Interviewer: How does a small protein grip a surface where oily side chains sit among glycines, polar groups and exposed backbone? That is the problem posed by this site on an LCCL domain-containing protein from Clonostachys.

The target sequence is: MAAPATKTSQDLSGQWGLNKQLSDNPEPALQLQGIGFLTRKAIGVASISIEINQYSDTPTPPSTSTDPATFLSVSQSASGLKGTSELRVLDDEIRDHTDWLFGSLKCHSRWVNVDEIIENEWLKQDWEEGERLVRTHVKNHKNGWEAIQICGFQVINSERRYCSRTFITKGDQSATCRLVYNHVEI

The starting design, a 67-residue minibinder, is: MKNIKGMSKFERIVLYVALAYIALIRGDGEEGKELLEVAEEDFEKLSEEEKEKVFEEAKKLIEKYLN

Structure prediction before any mutation:
Amino acid sequence: MAAPATKTSQDLSGQWGLNKQLSDNPEPALQLQGIGFLTRKAIGVASISIEINQYSDTPTPPSTSTDPATFLSVSQSASGLKGTSELRVLDDEIRDHTDWLFGSLKCHSRWVNVDEIIENEWLKQDWEEGERLVRTHVKNHKNGWEAIQICGFQVINSERRYCSRTFITKGDQSATCRLVYNHVEI
Amino acid sequence: MKNIKGMSKFERIVLYVALAYIALIRGDGEEGKELLEVAEEDFEKLSEEEKEKVFEEAKKLIEKYLN
Repeated sequence: MAAPATKTSQDLSGQWGLNKQLSDNPEPALQLQGIGFLTRKAIGVASISIEINQYSDTPTPPSTSTDPATFLSVSQSASGLKGTSELRVLDDEIRDHTDWLFGSLKCHSRWVNVDEIIENEWLKQDWEEGERLVRTHVKNHKNGWEAIQICGFQVINSERRYCSRTFITKGDQSATCRLVYNHVEI
Repeated sequence: MKNIKGMSKFERIVLYVALAYIALIRGDGEEGKELLEVAEEDFEKLSEEEKEKVFEEAKKLIEKYLN
């Protein structure tokens, strides 16, 4: 189901289901990120859903700011598989994240406009005008890759969708993956 | 990769895959991924026919366990 007009950068909260038909094949990206074949197969057969809770609060360390920042709590679930949970604080401070799939990561996130995206042209494509985007930089030291993920809304086949565009690099290798989500009515 | 006494390599791979998927279903992602990683090298050495058979046999074990 398309994202309703009420879902914007000011309110990403809700349930979102992966649309596999509209999404890229994640295999090249996962493989570059060091995920083994058996694990990738487990991910590929799952029906993936995410729940986002967007709220404002005082940033946690390492930030010393007392000004409110946007928090995005992202919980993934897969049919029959317990997913991951991630907290993004949009203050561009580097924080540690660990999950079972990717291991230990260093992440920082912030709001961006399209013209602030400089890593490559593919990351800039098809974003709905008038909406800020979430940019997350991820570094996995153990496996030696980095990723830039841009999240926001795109119009695909004349329907508005929540999307991520992820650009992964490891040495001189790279991969891209667009994931497209349906809005789920609760 | 640990050998379980009396099991063939193929049977051990099937067991590890089944146990891993059960762990993932129950929310123990770390254990599930570790079991899959242990099996990965031996799995890659299987023929394509054997690889498909691993998943068929693991599905049977998972269904038996969950019922």

Designer: It has to cover the oily groups without stranding polar ones away from water. The site includes a helix carrying the target's Phe37 and Leu38, strands around Leu81, and a loop bearing Trp100 and Leu101. All the structures and effects here are computed predictions, judged at the interface, and none is measured.

Interviewer: Each round starts from the best design so far. What comes of swapping in Gly27Trp and Phe43Leu together?

Designer: The pair is predicted to diminish binding, so it is dropped. The binder's Gly27, in a loop, grazes the target's Lys82, while its Phe43, on the second helix, rests against the target's Phe37 and Leu38. The variant has no reliable placement, and this round cannot separate the two swaps.

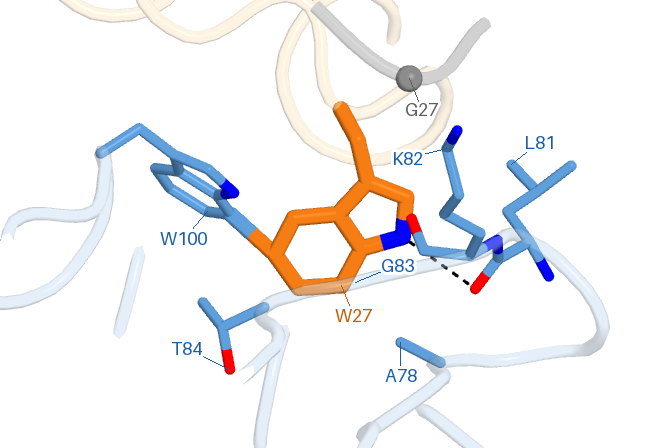
Gly27Trp near the target's Leu81, Lys82 and Trp100, with the old side chain gray, the new one orange and target residues blue. These views use one predicted model apiece and draw its polar contacts as dashes; some don't hold up in repeat predictions, and the text doesn't count them.

Interviewer: What about Phe43Lys alone?

Designer: Predicted binding diminishes, and Phe43 stays. No dependable pose emerges. A flexible, charged chain is probably a poor substitute for a flat ring against the target's oily Phe37 and Leu38.

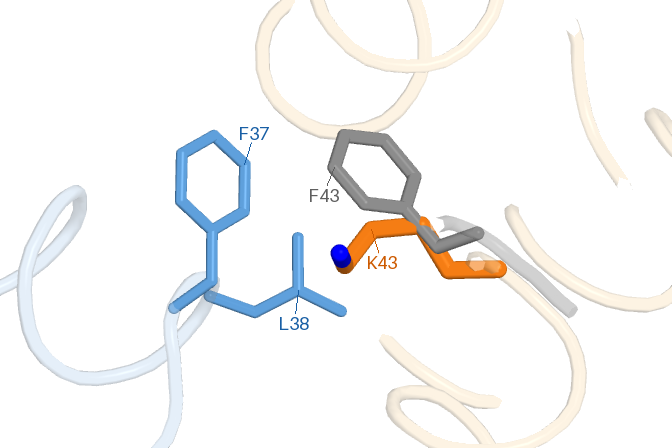
Phe43Lys with the target's Phe37 and Leu38.

Interviewer: And Glu57Asp, on the third helix?

Designer: It is predicted to boost binding and is carried forward. The swap shortens the side chain and keeps its charge. Neither version touches the target consistently, so contacts don't explain the gain.

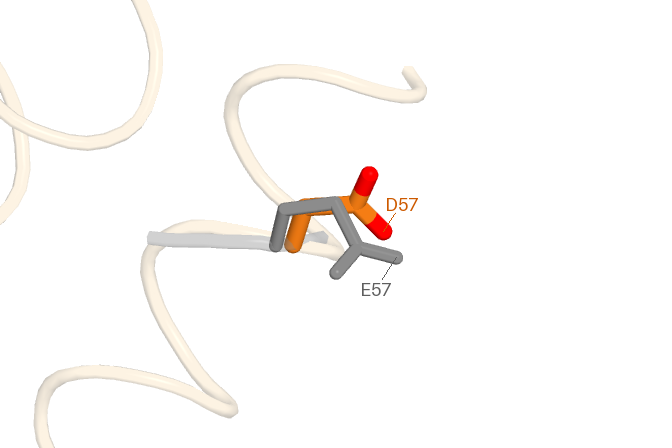
Glu57Asp, with no target residue close enough to draw.

Interviewer: How do Tyr21Phe and Glu44Met fare together?

Designer: They boost predicted binding, and both are kept. On the first helix, Tyr21 only brushes the target's Ala42, whereas phenylalanine, lacking the hydroxyl, settles against it. On the second, Glu44 has no stable contact, but methionine reaches the target's Phe37. The binder's Val17 loses its contact with the target's Leu38. Both swaps put less polar groups against nonpolar surface, which plausibly helps, though neither can be credited individually.

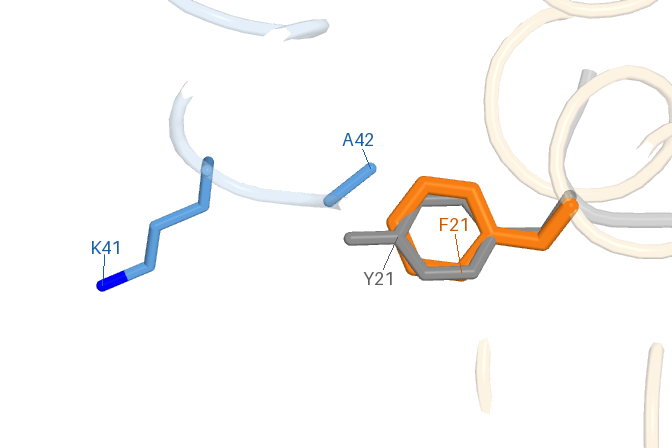
Tyr21Phe with the target's Lys41 and Ala42.

Interviewer: What happens with Lys33Trp and Glu40Leu, both on the second helix?

Designer: The combination is predicted to diminish binding sharply and is discarded. Lys33 lies against the target's Trp100 and Leu101, hydrogen bonding to the Leu101 backbone. Glu40 sits against the target's Gly36 and Phe37, hydrogen bonding to the backbone of Phe37 and Leu38. The variant binds in a different modelled pose, without those bonds: Trp33 meets the target's Ala42 and Leu81, and Leu40 merely skims its Leu38.

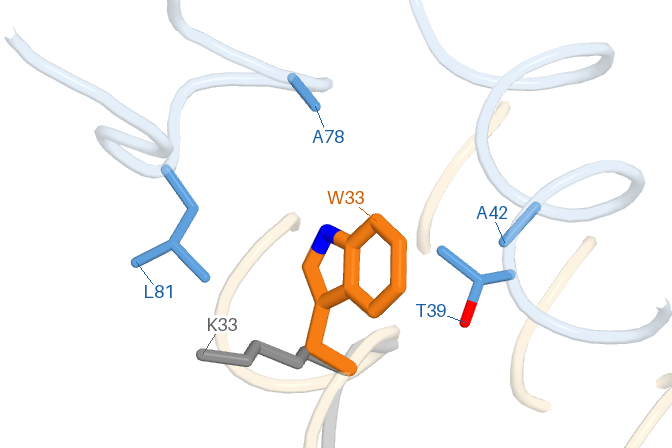
Lys33Trp with the target's Thr39, Ala42, Ala78 and Leu81, the old binder laid onto the new pose.

Interviewer: And Glu40Leu by itself?

Designer: That alone is predicted to diminish binding greatly, so Glu40 stays. The variant finds no reliable pose. Backbone NH groups at the start of a helix lack partners within it, and glutamate probably caps those of the target's Phe37 and Leu38. Leucine cannot accept hydrogen bonds.

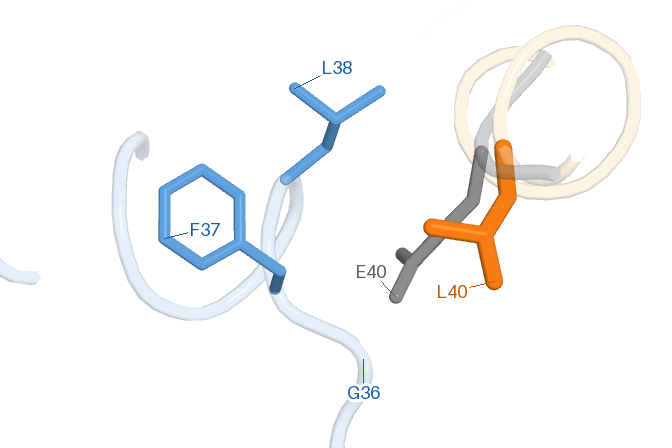
Glu40Leu with the target's Gly36, Phe37 and Leu38, the variant laid onto the earlier design's pose.

Interviewer: What does Phe43Leu do on its own?

Designer: It diminishes predicted binding severely and is rejected. Again the binder cannot be placed with confidence. Since leucine is oily too, the target's Phe37 and Leu38 seem to need the ring's size and shape as well as its greasiness.

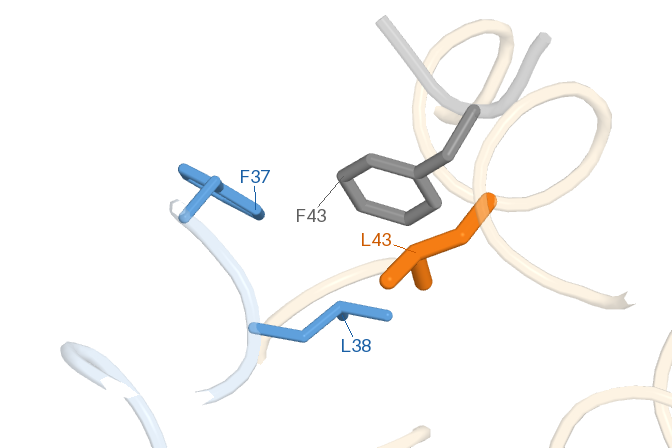
Phe43Leu with the target's Phe37 and Leu38.

Interviewer: What about reversing a charge with Glu52Lys?

Designer: Predicted binding is essentially unchanged, and the swap is not kept. Neither residue at this third-helix position holds a target contact. Elsewhere, the binder's Lys33 slips off the target's Leu101, at no evident cost.

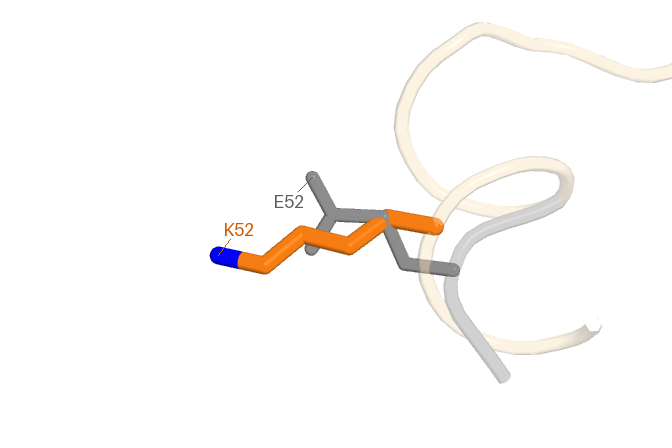
Glu52Lys, with no target residue close enough to draw.

Interviewer: And Lys33Asp?

Designer: It is predicted to diminish binding steeply, so Lys33 remains. No trustworthy pose is found. Lysine's long hydrocarbon stem can lie along the target's Trp100 and Leu101, whereas short, negative aspartate probably offers neither the reach nor the right chemistry.

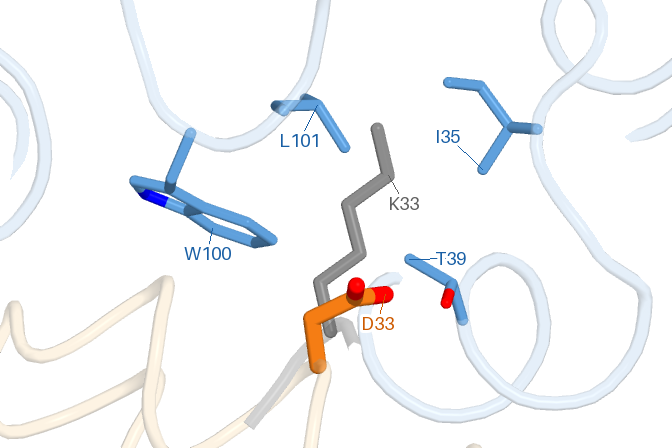
Lys33Asp with the target's Ile35, Thr39, Trp100 and Leu101.

Interviewer: How does Gly27Gln fare in the loop?

Designer: Predicted binding diminishes greatly, and glycine stays. The variant has no settled pose. Gly27 hardly touches the target's Lys82, so its value may lie in allowing a tight turn or leaving room, either of which would also count against the earlier tryptophan.

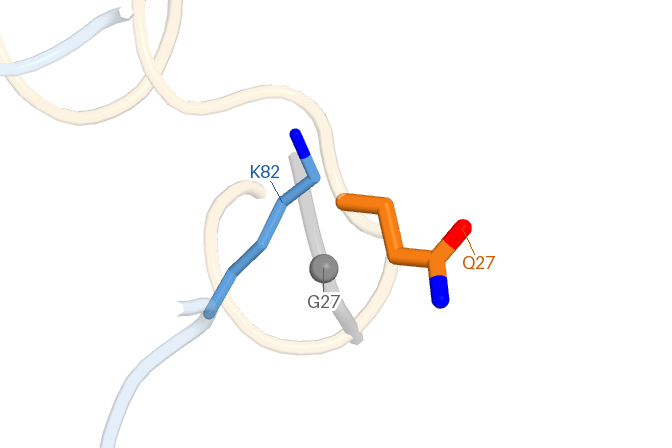
Gly27Gln with the target's Lys82.

Interviewer: What about Glu37Asp, on the binder's second helix?

Designer: This swap is predicted to boost binding and joins the best design so far. Glutamate has no lasting contact, while aspartate just grazes the target's Thr39. The binder's Ile25 takes over from its Leu24 against the target's Leu81. Leu24 also loses a backbone hydrogen bond to the target's Lys82, and Lys33 loses its bond to the Leu101 backbone. These mixed shifts don't clearly explain the gain.

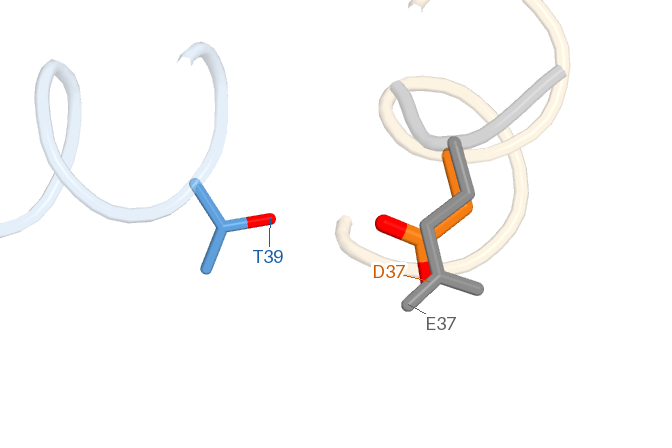
Glu37Asp with the target's Thr39.

Interviewer: And Leu24Met, on the first helix?

Designer: It leaves predicted binding about level, so leucine stays. Leu24 leans on the target's Trp100, while methionine only brushes its Ala42 and Leu81. That tryptophan contact appears dispensable here.

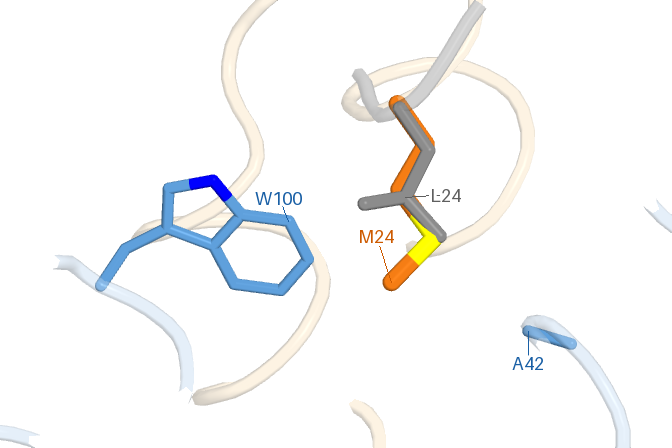
Leu24Met with the target's Ala42 and Trp100.

Interviewer: What does Phe43Leu do in the current design?

Designer: Once more it is predicted to diminish binding drastically, and it is dropped. With no reliable pose, it seems the swaps gained since cannot replace the ring against the target's Phe37 and Leu38.

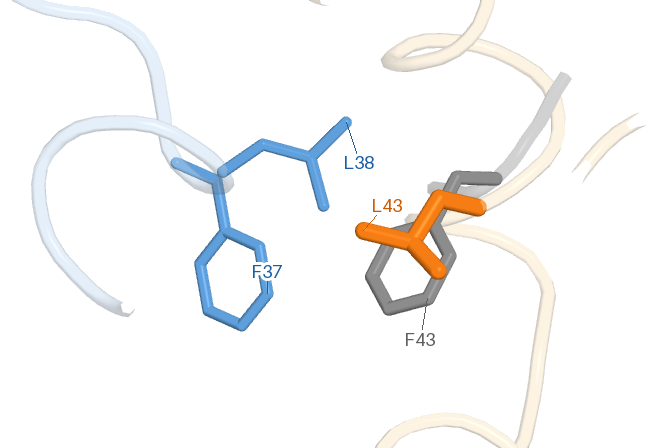
Phe43Leu beside the target's Phe37 and Leu38.

Interviewer: And Phe55Ile?

Designer: It diminishes predicted binding heavily, so Phe55 is retained. From the third helix, the ring reaches the target's Leu38 and Lys41, while isoleucine makes no steady contact. The shorter, branched side chain probably cannot span the gap.

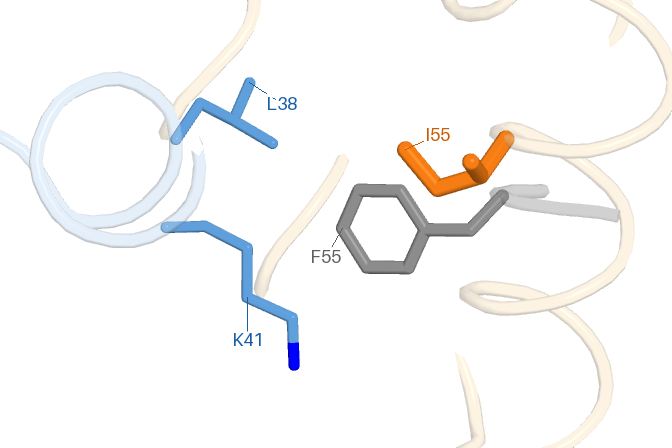
Phe55Ile with the target's Leu38 and Lys41.

Interviewer: How about Lys33Tyr?

Designer: Binding is predicted to diminish sharply, and lysine stays. Tyrosine keeps contact with the target's Trp100 but trades Leu101 for Thr39, while the binder's Phe55 picks up the target's Phe37. Taken with the other swaps here, this suggests the spot suits a slender, flexible, positive chain.

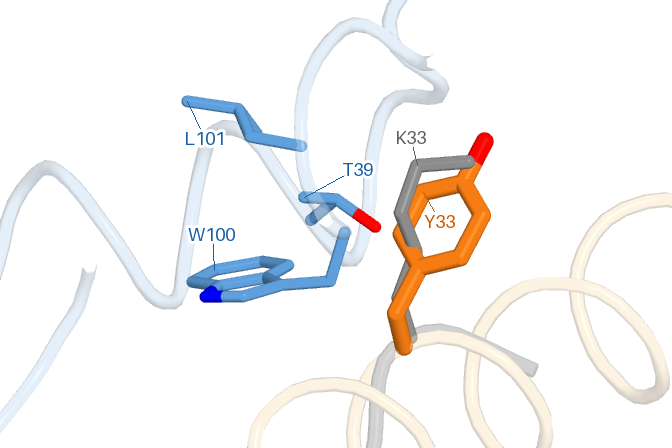
Lys33Tyr with the target's Thr39, Trp100 and Leu101.

Interviewer: What comes of Gly29Trp, early in the second helix?

Designer: It is predicted to boost binding and is adopted. Glycine scarcely touches the target's Trp100. Tryptophan lies against it and spreads across the target's strand residues Gln76, Ser77, Ala78 and Gly83. The binder's Phe55 gains contact with the target's Phe37, while Ile25 eases off Leu81. The small strand residues likely leave room for a broad ring to cover otherwise unused surface.

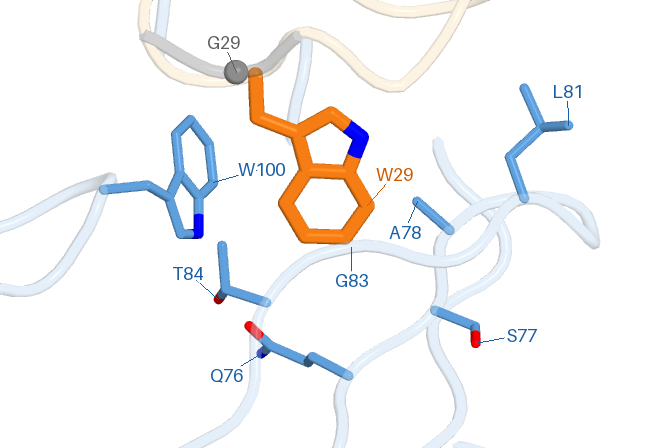
Gly29Trp with the target's Gln76, Ser77, Ala78, Gly83, Trp100 and their neighbors.

Interviewer: And Ile25Leu?

Designer: Predicted binding holds about steady, and isoleucine stays. Both isomers only skim the target's Leu81 from the first helix, so their branching apparently matters little.

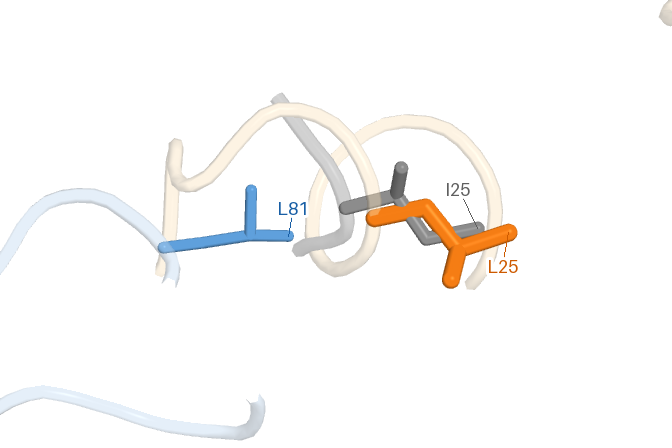
Ile25Leu with the target's Leu81.

Interviewer: What about Leu24Met with Trp29 in place?

Designer: It makes no real difference to predicted binding and is not kept. Leucine now just grazes the target's Ala42, and methionine fits more closely against it, with no apparent benefit.

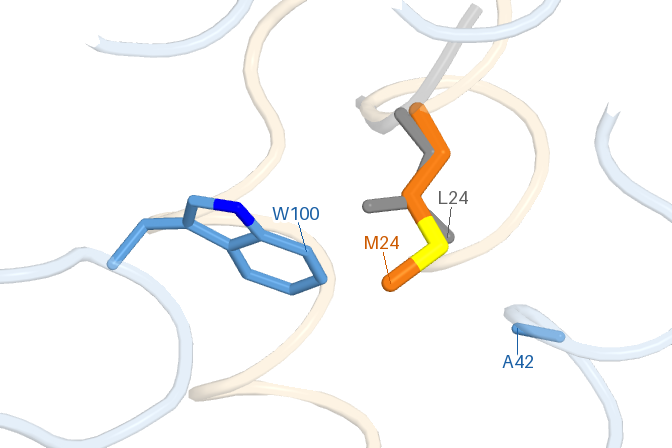
Leu24Met beside the target's Ala42 and Trp100.

Interviewer: Which design comes out best overall?

Designer: The one carrying Tyr21Phe, Gly29Trp, Glu37Asp, Glu44Met and Glu57Asp. Together they are predicted to boost binding greatly over the start, with a confidently modelled interface.

Its sequence is: MKNIKGMSKFERIVLYVALAFIALIRGDWEEGKELLDVAEEDFMKLSEEEKEKVFEDAKKLIEKYLN

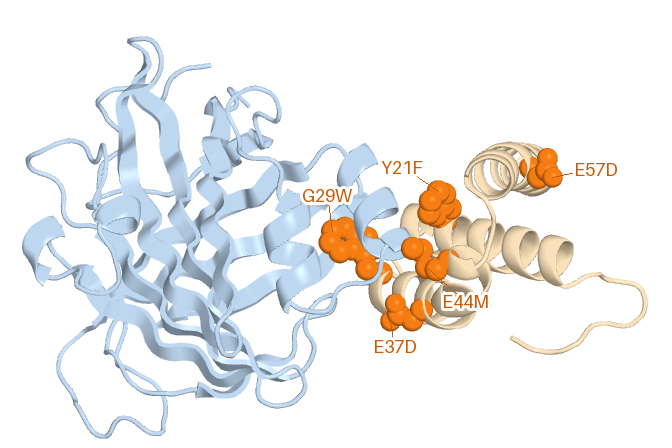
The whole final complex, with the target pale blue, the binder pale orange and side chains that differ from the start as orange spheres.

Interviewer: So what does this target want from a binder?

Designer: The predictions favor oily cover around the target's Phe37 and Leu38, with aromatic rings at binder positions 43 and 55, supported by Val17, Leu36 and Met44. Phe21 covers the target's Ala42, though its benefit is seen only together with Met44. Position 40 needs a hydrogen-bond acceptor, here glutamate, for the exposed backbone of the target's helix. At the target's Trp100, the predictions favor slender Lys33 reaching toward Leu101, and broad Trp29 extending over the neighboring strands.

Binder positions 24 and 25 tolerate similar oily residues, and the preference for aspartate at 37 and 57 remains unexplained. The predictions argue against giving up the rings at 43 and 55, making position 40 oily, putting an acid or a bulky ring at 33, or enlarging the loop's Gly27.